User: How can an antibody grip a surface that sets acidic helix residues beside polar loops and a few hydrophobic patches? The target is the endoribonuclease YoeB from Lactobacillales.

Target: MSQWIIIPHKLVKRDDIPKLEQASLKEDFNEIVAILKENPYSRVRRMEKLNPKNREIYSMRINVQHRVVYTIDKKQKLVKIWSAWSHYEQRVPKK

Starting Fv: VH: QVQLQESGAELVRPGASVKLSCKASGYTYTSKRINWVKQRPGQGLEWIGNIYLGTGYTNYNQKFKDKATLTVDKSSNTAYIQLSSPTSEDSAVYYCTRLFDEDSYWGQGTTLTVSA VL: DIQLTQSPALMSASPGEKVTMTCSASSSVNNMYWYQQKPRSSPKPWIYLTSKLASGVPARFSGSGSGTSYSLTISSMEAEDAATYYCQQMLRVPFTFGGGTKLELK

Modelled complex:
């Protein structure tokens, strides 16, 4: 069984990851990426579906403040990470 | 139930290396950060650094990089802080804590006294 | 490093008085965290994400602020609120604490 492909949004790479590194949170992000590669439906790290739930947008917590916000494409076996630092609403798909 | 159980109080002579422990219990599925915080009598709180229990990856306050060494025993979920060449400035209560991670547990502190 | 300066260092309040203490950061932070500490006890989580109360914290406590200026407020002082309060930033390492505000019952 192949792993899921993880595609971070350009702002996750440019902005969020450097901020996570500065806050000593990069290893939490790496662990979440490893989980998503294996099974993006895992119910760990307080996984939840974000409101409104019909958008099919999920999160896993990094800590009390930050979370990885992602969507799942079953057809392409692909996970898009939209945010890993606060302010995900401007990045996630609109309807 | 997450708990952080710290080792008992220590009295050491200057220069004698000392190792304090913090056993984390109640988590079995994820690697968690353990932070170490120093408090000298009548003074405030200083962050020393943190360590990931699952990977052993560390982050240090530069002020403490030559004083403190953080390690982990992954099989027992125990974090350690070793203080090299202690002086009277190292006499303090040392806390292990989650700060405000997913949870916010604090150990009860370990008092280290470095005799003159 | 981000320095946090708490004011005042020491204050007194009578039961029922409103208490406000401040925490100033040397550069902008994204949130402030607060701890309560009593003698011979570990710090207790008190306020997180600037304004959210930790579990078990009485509703008379509140937190506010943004950027470089943050505060903790007690709407009506009670005897059990006498303690030292520390602010903390978690934006970037090294995580720093303020010097504390000691609140005494008058």
């Amino acid at each position: 069984m192949s792993q899921w492909i993880i595609i971070p949004h350009k702002l996750v790479k440019r902005d969020d990851i450097p901020k996570l590194e500065q806050a000593s949170l990069k290893e939490d992000f790496n662990e979440i990426v490893a989980i998503l590669k294996e099974n993006p439906y895992s119910r760990v790290r307080r996984m939840e579906k974000l409101n409104p739930k019909n958008r099919e947008i999920y999160s896993m917590r990094i800590n009390v403040q930050h979370r990885v916000v992602y969507t799942i494409d079953k057809k392409q076996k692909l996970v898009k990470i939209w945010s890993a630092w606060s302010h995900y609403e401007q990045r996630v798909p609109k309807k | 139930q997450v708990q952080l159980q710290e080792s008992g109080a220590e009295l050491v002579r200057p220069g004698a290396s000392v190792k304090l422990s913090c056993k984390a219990s109640g988590y079995t599925y994820t690697s968690k950060r353990i932070n170490w915080v120093k408090q000298r009598p009548g003074q405030g709180l200083e962050w020393i650094g943190n360590i990931y229990l699952g990977t052993g990856y560390t982050n240090y306050n530069q002020k403490f990089k030559d004083k403190a060494t953080l390690t982990v025993d992954k099989s027992s979920n125990t974090a350690y802080i070793q203080l090299s060449s202690p002086t009277s400035e190292d006499s303090a209560v040392y806390y292990c804590t989650r700060l405000f991670d997913e949870d916010s547990y604090w150990g009860q502190g370990t008092t280290l006294t470095v005799s003159a | 490093d981000i320095q946090l300066t708490q004011s005042p260092a020491l204050m007194s309040a009578s039961p029922g008085e409103k208490v406000t203490m401040t925490c100033s950061a040397s550069s902008s932070v994204n949130n402030m965290y607060w701890y309560q500490q009593k003698p011979r006890s570990s710090p207790k989580p008190w306020i997180y994400l600037t304004s959210k109360l930790a579990s078990g914290v009485p509703a008379r406590f509140s937190g506010s602020g943004s950027g470089t200026s943050y505060s903790l407020t007690i709407s009506s002082m009670e005897a059990e609120d006498a303690a030292t309060y520390y602010c903390q930033q978690m934006l970037r390492v090294p995580f720093t604490f303020g010097g504390g505000t000691k609140l005494e019952l008058k």

Expert: It must offset the cost of stripping water from those polar groups. All structures and outcomes here are computed, not measured. Numbering is sequential along each chain; H: and L: mark the antibody's heavy and light chains, and target residues have no prefix.

User: The first trial combines H:Y29I, H:R33I and H:N50L. H:Y29 grazes R45, H:R33 salt-bridges D28, and H:N50 hydrogen-bonds S24. What happens?

Expert: The variant is predicted to bind far worse, with no reliable pose. Replacing two polar partners with hydrocarbon is a plausible cause.

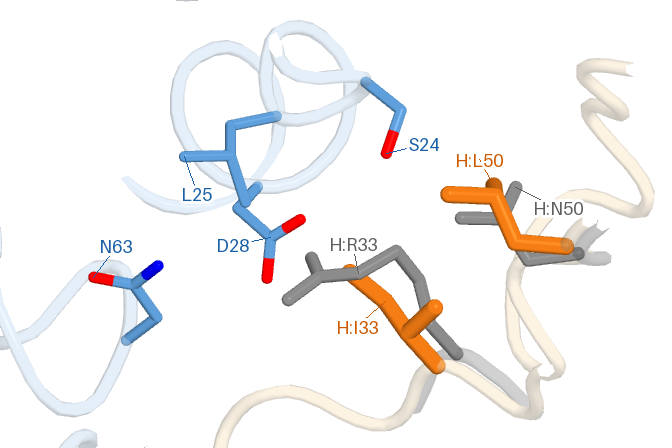
H:R33I and H:N50L overlaid on the earlier pose near S24 and D28, with old side chains gray, new ones orange and target residues blue. These views use one predicted model apiece and draw its polar contacts as dashes; the text follows the consensus of the predictions, so the two can differ.

User: What about L:V93R, where valine makes a backbone hydrogen bond with Q22?

Expert: It is expected to hurt greatly, leaving the complex uncertain. Arginine could make that backbone bond too, so its size or charge may be responsible.

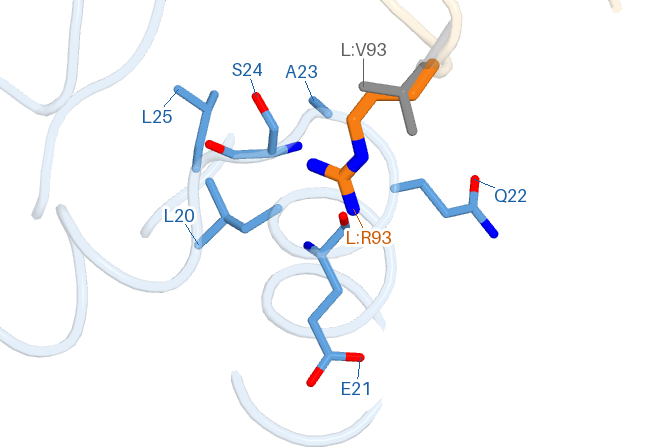
L:V93R overlaid on the earlier pose near Q22 and A23.

User: H:Y57 rests against E27. What does H:Y57K do?

Expert: It is expected to help, and becomes the running best. Lysine still lies against E27. Its positive charge probably suits the acidic helix, although no salt bridge appears.

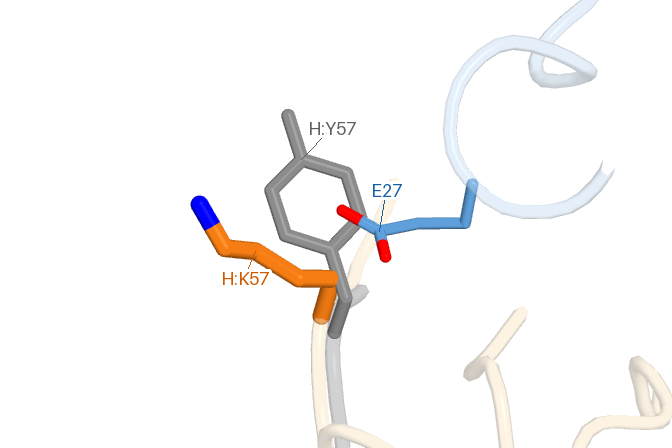
H:Y57K beside E27.

User: Next come H:G54P, L:N30D and L:R92Q. H:G54 has no stable contact, L:N30 brushes Q65, H66 and W85, and L:R92 touches Q22.

Expert: This design is predicted to bind better, so all three join H:Y57K in the running best. L:D30 hydrogen-bonds Q65, L:Q92 still touches Q22, and H:P54 has no steady partner. H:Y29 and H:T30 now meet R46, and H:T30 also meets R61. The new bond or a stiffer loop may contribute, but the effects cannot be separated.

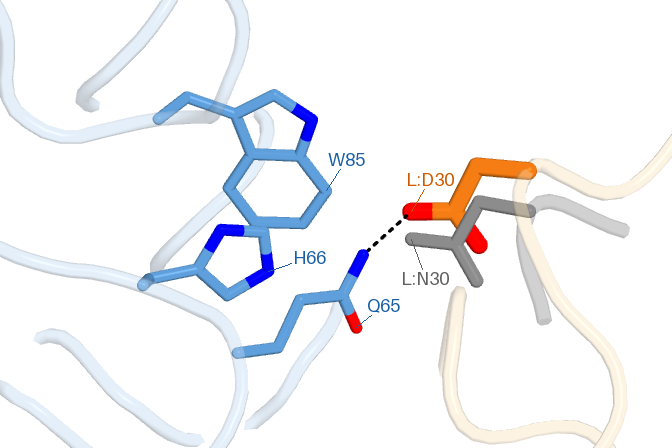
L:N30D with Q65, H66 and W85.

User: And H:N59S, L:L91A and L:F95L? The original residues contact S24, W85 and A23, respectively.

Expert: Predicted binding is worse. H:S59 and L:A91 only skim the target, and L:L95 loses steady contact, although H:R33 gains a hydrogen bond to S24. The smaller side chains probably leave gaps.

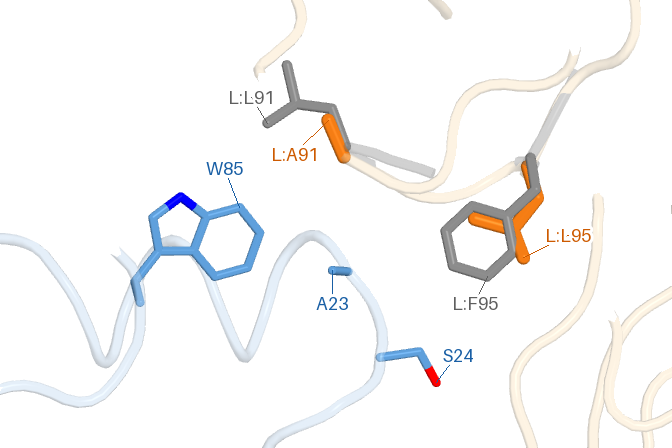
L:L91A and L:F95L with A23, S24 and W85.

User: Consider H:Y52V, L:N31W and L:F95Y. H:Y52 lies across E27 and D28 and hydrogen-bonds E31, L:N31 grazes Q65, and L:F95 touches A23.

Expert: Together they are expected to hurt badly, and no dependable pose emerges. Losing the ring and hydroxyl that meet the helix could explain it.

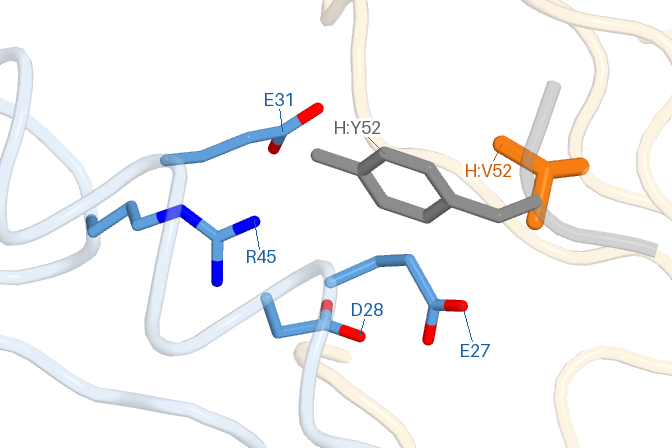
H:Y52V with E27, D28 and E31.

User: How about L:Q92D, L:V93I and L:F95Q? The first two positions contact Q22, the third A23.

Expert: The prediction is much worse binding, with no clear placement. Added charge, extra bulk or the missing ring might disturb this loop's fit.

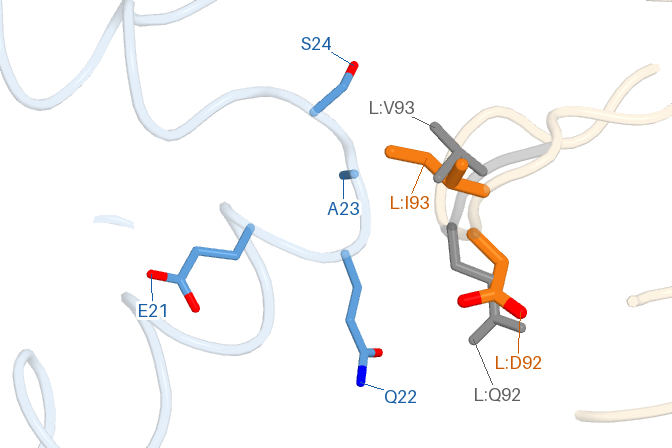
L:V93I and L:Q92D overlaid on the earlier pose near Q22 and A23.

User: H:K32 salt-bridges E31. What follows from H:K32R?

Expert: Predicted binding is essentially unchanged, so lysine stays. Arginine keeps the bridge and reaches the like-charged R45, while H:Y29 loses its backbone bond to R45 and H:T30 leaves R46. Either cation seems to serve E31.

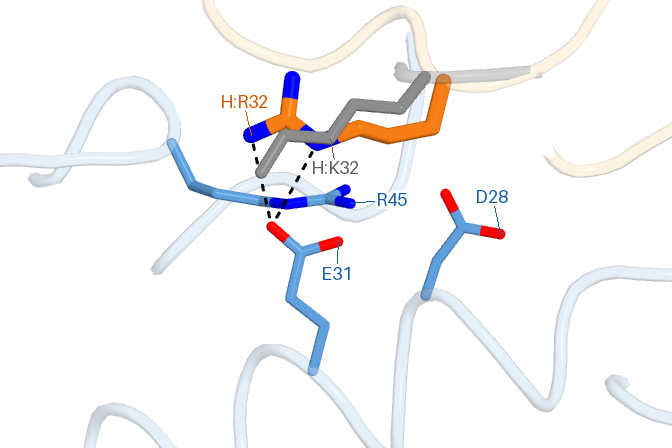
H:K32R with E31 and R45.

User: Take H:K32H, H:Y52H and L:D30I, replacing two partners of E31 and one of Q65.

Expert: This variant is predicted to bind far worse. Both histidines hydrogen-bond E31 and L:I30 meets W85, but the salt bridge, the tyrosine's D28 contact and the aspartate's Q65 bond disappear. Mostly neutral histidine may be a poor substitute for lysine here.

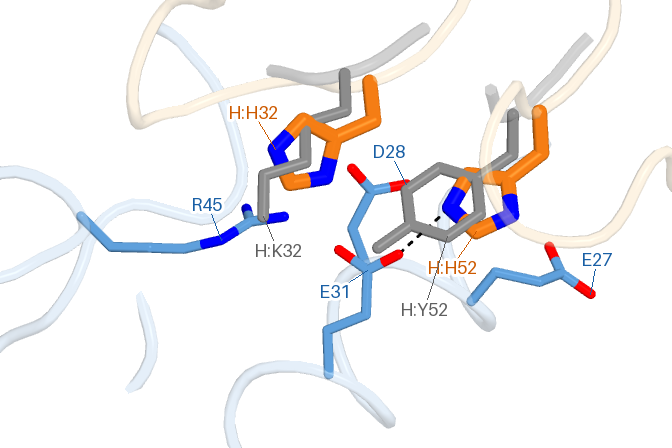
H:Y52H and H:K32H with E27, D28 and E31.

User: L:L91 sits against W85. What about L:L91D?

Expert: That mutation is expected to hurt. Aspartate hardly reaches W85, and L:D30 switches its hydrogen bond from Q65 to W85. A small charged group probably covers the indole poorly.

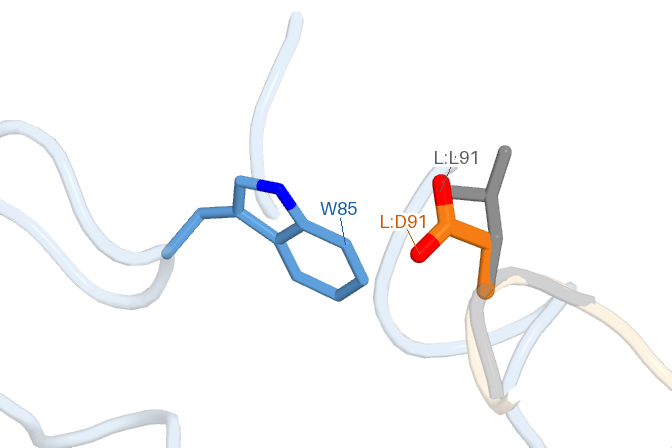
L:L91D beside W85.

User: What of H:N59T, L:Y33R and L:L49I? H:N59 touches S24, L:Y33 hydrogen-bonds Q65, and L:L49 leans on Q65.

Expert: They are predicted to make binding worse. H:T59 adds a hydrogen bond to S24 and L:I49 keeps its contact, but L:R33 merely brushes V64. The lost Q65 bond is a likely cost.

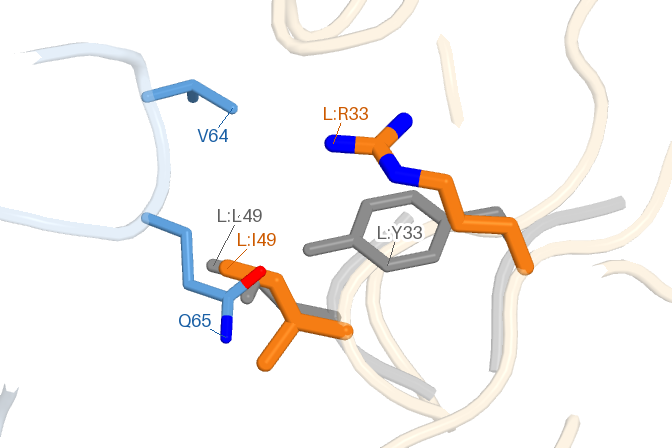
L:L49I and L:Y33R with V64 and Q65.

User: Now H:Y29S, H:F100T and L:Q92E. H:Y29 contacts R45 and R46, H:F100 skims V64, and L:Q92 meets Q22.

Expert: These are expected to hurt severely. Without a trustworthy pose, contacts cannot explain why, though removing two aromatic rings might loosen the heavy-chain loops.

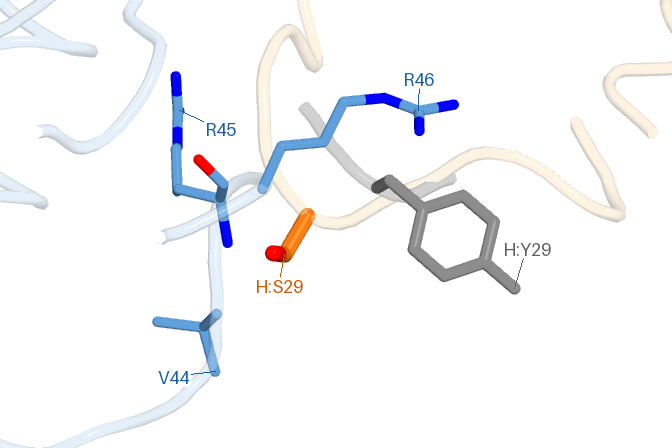
H:Y29S overlaid on the earlier pose near R45 and R46.

User: And L:D30I, L:N31F and L:A54N? L:D30 hydrogen-bonds Q65, L:N31 grazes it, and L:A54 has no lasting contact.

Expert: Far worse binding is predicted, and the pose is unresolved. Two hydrophobic replacements may be ill suited to the amide of Q65.

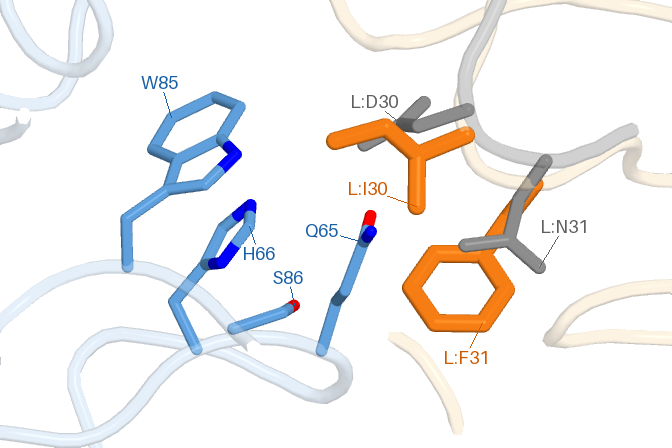
L:D30I and L:N31F overlaid on the earlier pose near Q65, H66 and W85.

User: Another trial combines H:Y52E, H:D101H and L:F95L. H:Y52 lies on the acidic helix, H:D101 touches N63 and hydrogen-bonds the V64 backbone, and L:F95 covers A23.

Expert: The combination is expected to hurt greatly, with no convincing complex. Repulsion between glutamate and the helix may compound losses at the other positions.

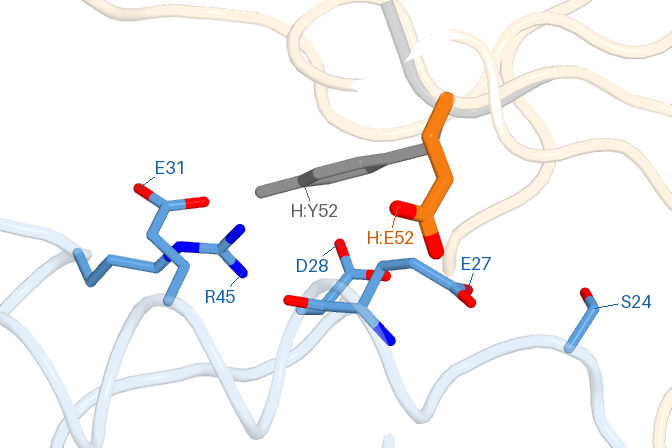
H:Y52E overlaid on the earlier pose near E27, D28 and E31.

User: What about H:R33K, H:D101L and L:Y48W? H:R33 bridges E27 and D28 and bonds the S24 backbone, H:D101 contacts N63 and V64, and framework residue L:Y48 touches V64.

Expert: The result is predicted to bind worse. Lysine preserves arginine's bonds, but H:L101 keeps only N63 and L:W48 loses steady contact. Releasing V64 may be the cause, along with lost contacts to R45, R46 and R61.

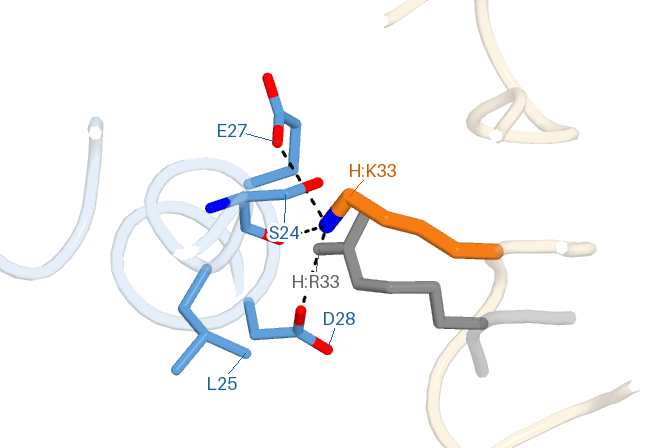
H:R33K with S24, E27 and D28.

User: Returning to the leucine against W85, what does L:L91F do?

Expert: It is expected to make little difference, and leucine stays. Phenylalanine also rests on W85. Alongside the alanine and aspartate variants, this suggests hydrophobic bulk is what counts.

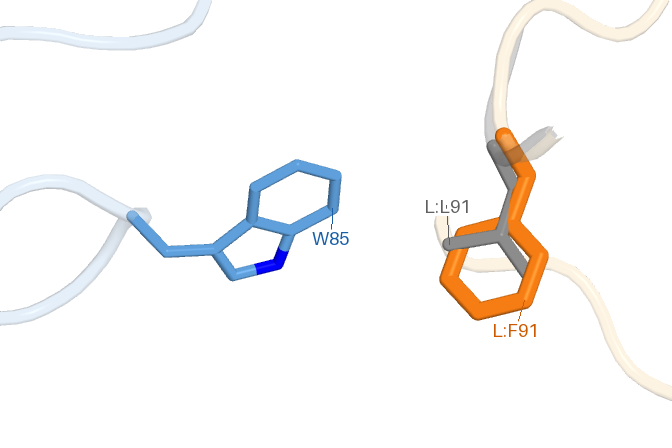
L:L91F beside W85.

User: How do H:N50W, H:F100L and L:V93P fare? H:N50 hydrogen-bonds S24, H:F100 skims V64, and L:V93 bonds the Q22 backbone.

Expert: Binding is predicted to be much worse. H:W50 touches S24 without the hydrogen bond, H:L100 gains a backbone bond to V64, and L:P93 meets A23 while L:F95 loses it. Proline lacks a backbone NH, which may explain its missing bond to Q22.

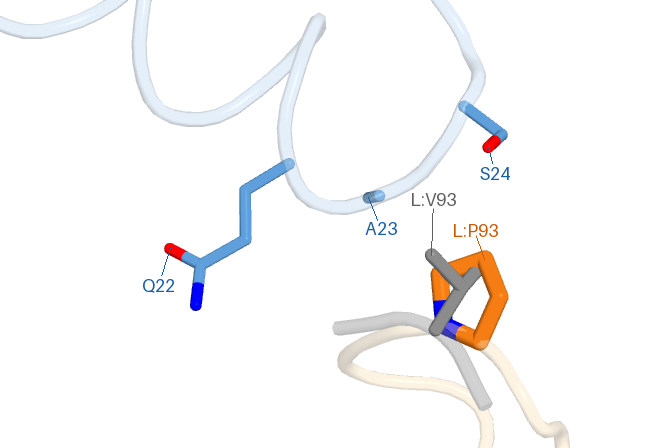
L:V93P with Q22, A23 and S24.

User: Which design is best overall?

Expert: The one carrying H:G54P, H:Y57K, L:N30D and L:R92Q. It is predicted to bind far better than the start, with moderate confidence in its interface.

Final Fv: VH: QVQLQESGAELVRPGASVKLSCKASGYTYTSKRINWVKQRPGQGLEWIGNIYLPTGKTNYNQKFKDKATLTVDKSSNTAYIQLSSPTSEDSAVYYCTRLFDEDSYWGQGTTLTVSA VL: DIQLTQSPALMSASPGEKVTMTCSASSSVDNMYWYQQKPRSSPKPWIYLTSKLASGVPARFSGSGSGTSYSLTISSMEAEDAATYYCQQMLQVPFTFGGGTKLELK

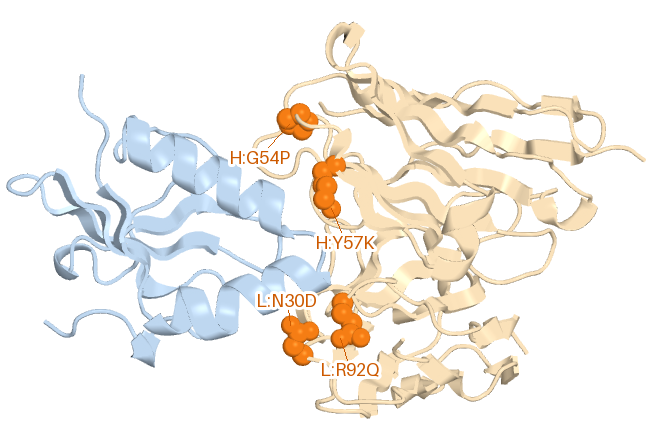
The final complex, with the target pale blue, the binder pale orange and mutated side chains as orange spheres.

User: So what does this target want?

Expert: Along E27, D28 and E31, the predictions favor positive side chains at H:32, H:33 and H:57, with tyrosine at H:52. They favor hydrogen-bond partners for the loops: H:N50 for S24, H:D101 for the V64 backbone, and L:D30 and L:Y33 for Q65. Hydrophobic cover comes from leucine or phenylalanine at L:91 on W85, L:F95 on A23 and L:Y48 on V64, while L:V93 holds the Q22 backbone.

Many of these preferences rest on grouped mutations and remain tentative. The clearest things to avoid are arginine at L:93 and aspartate at L:91; more broadly, the predictions disfavor shrinking the hydrophobic contacts or trading polar partners for hydrocarbon.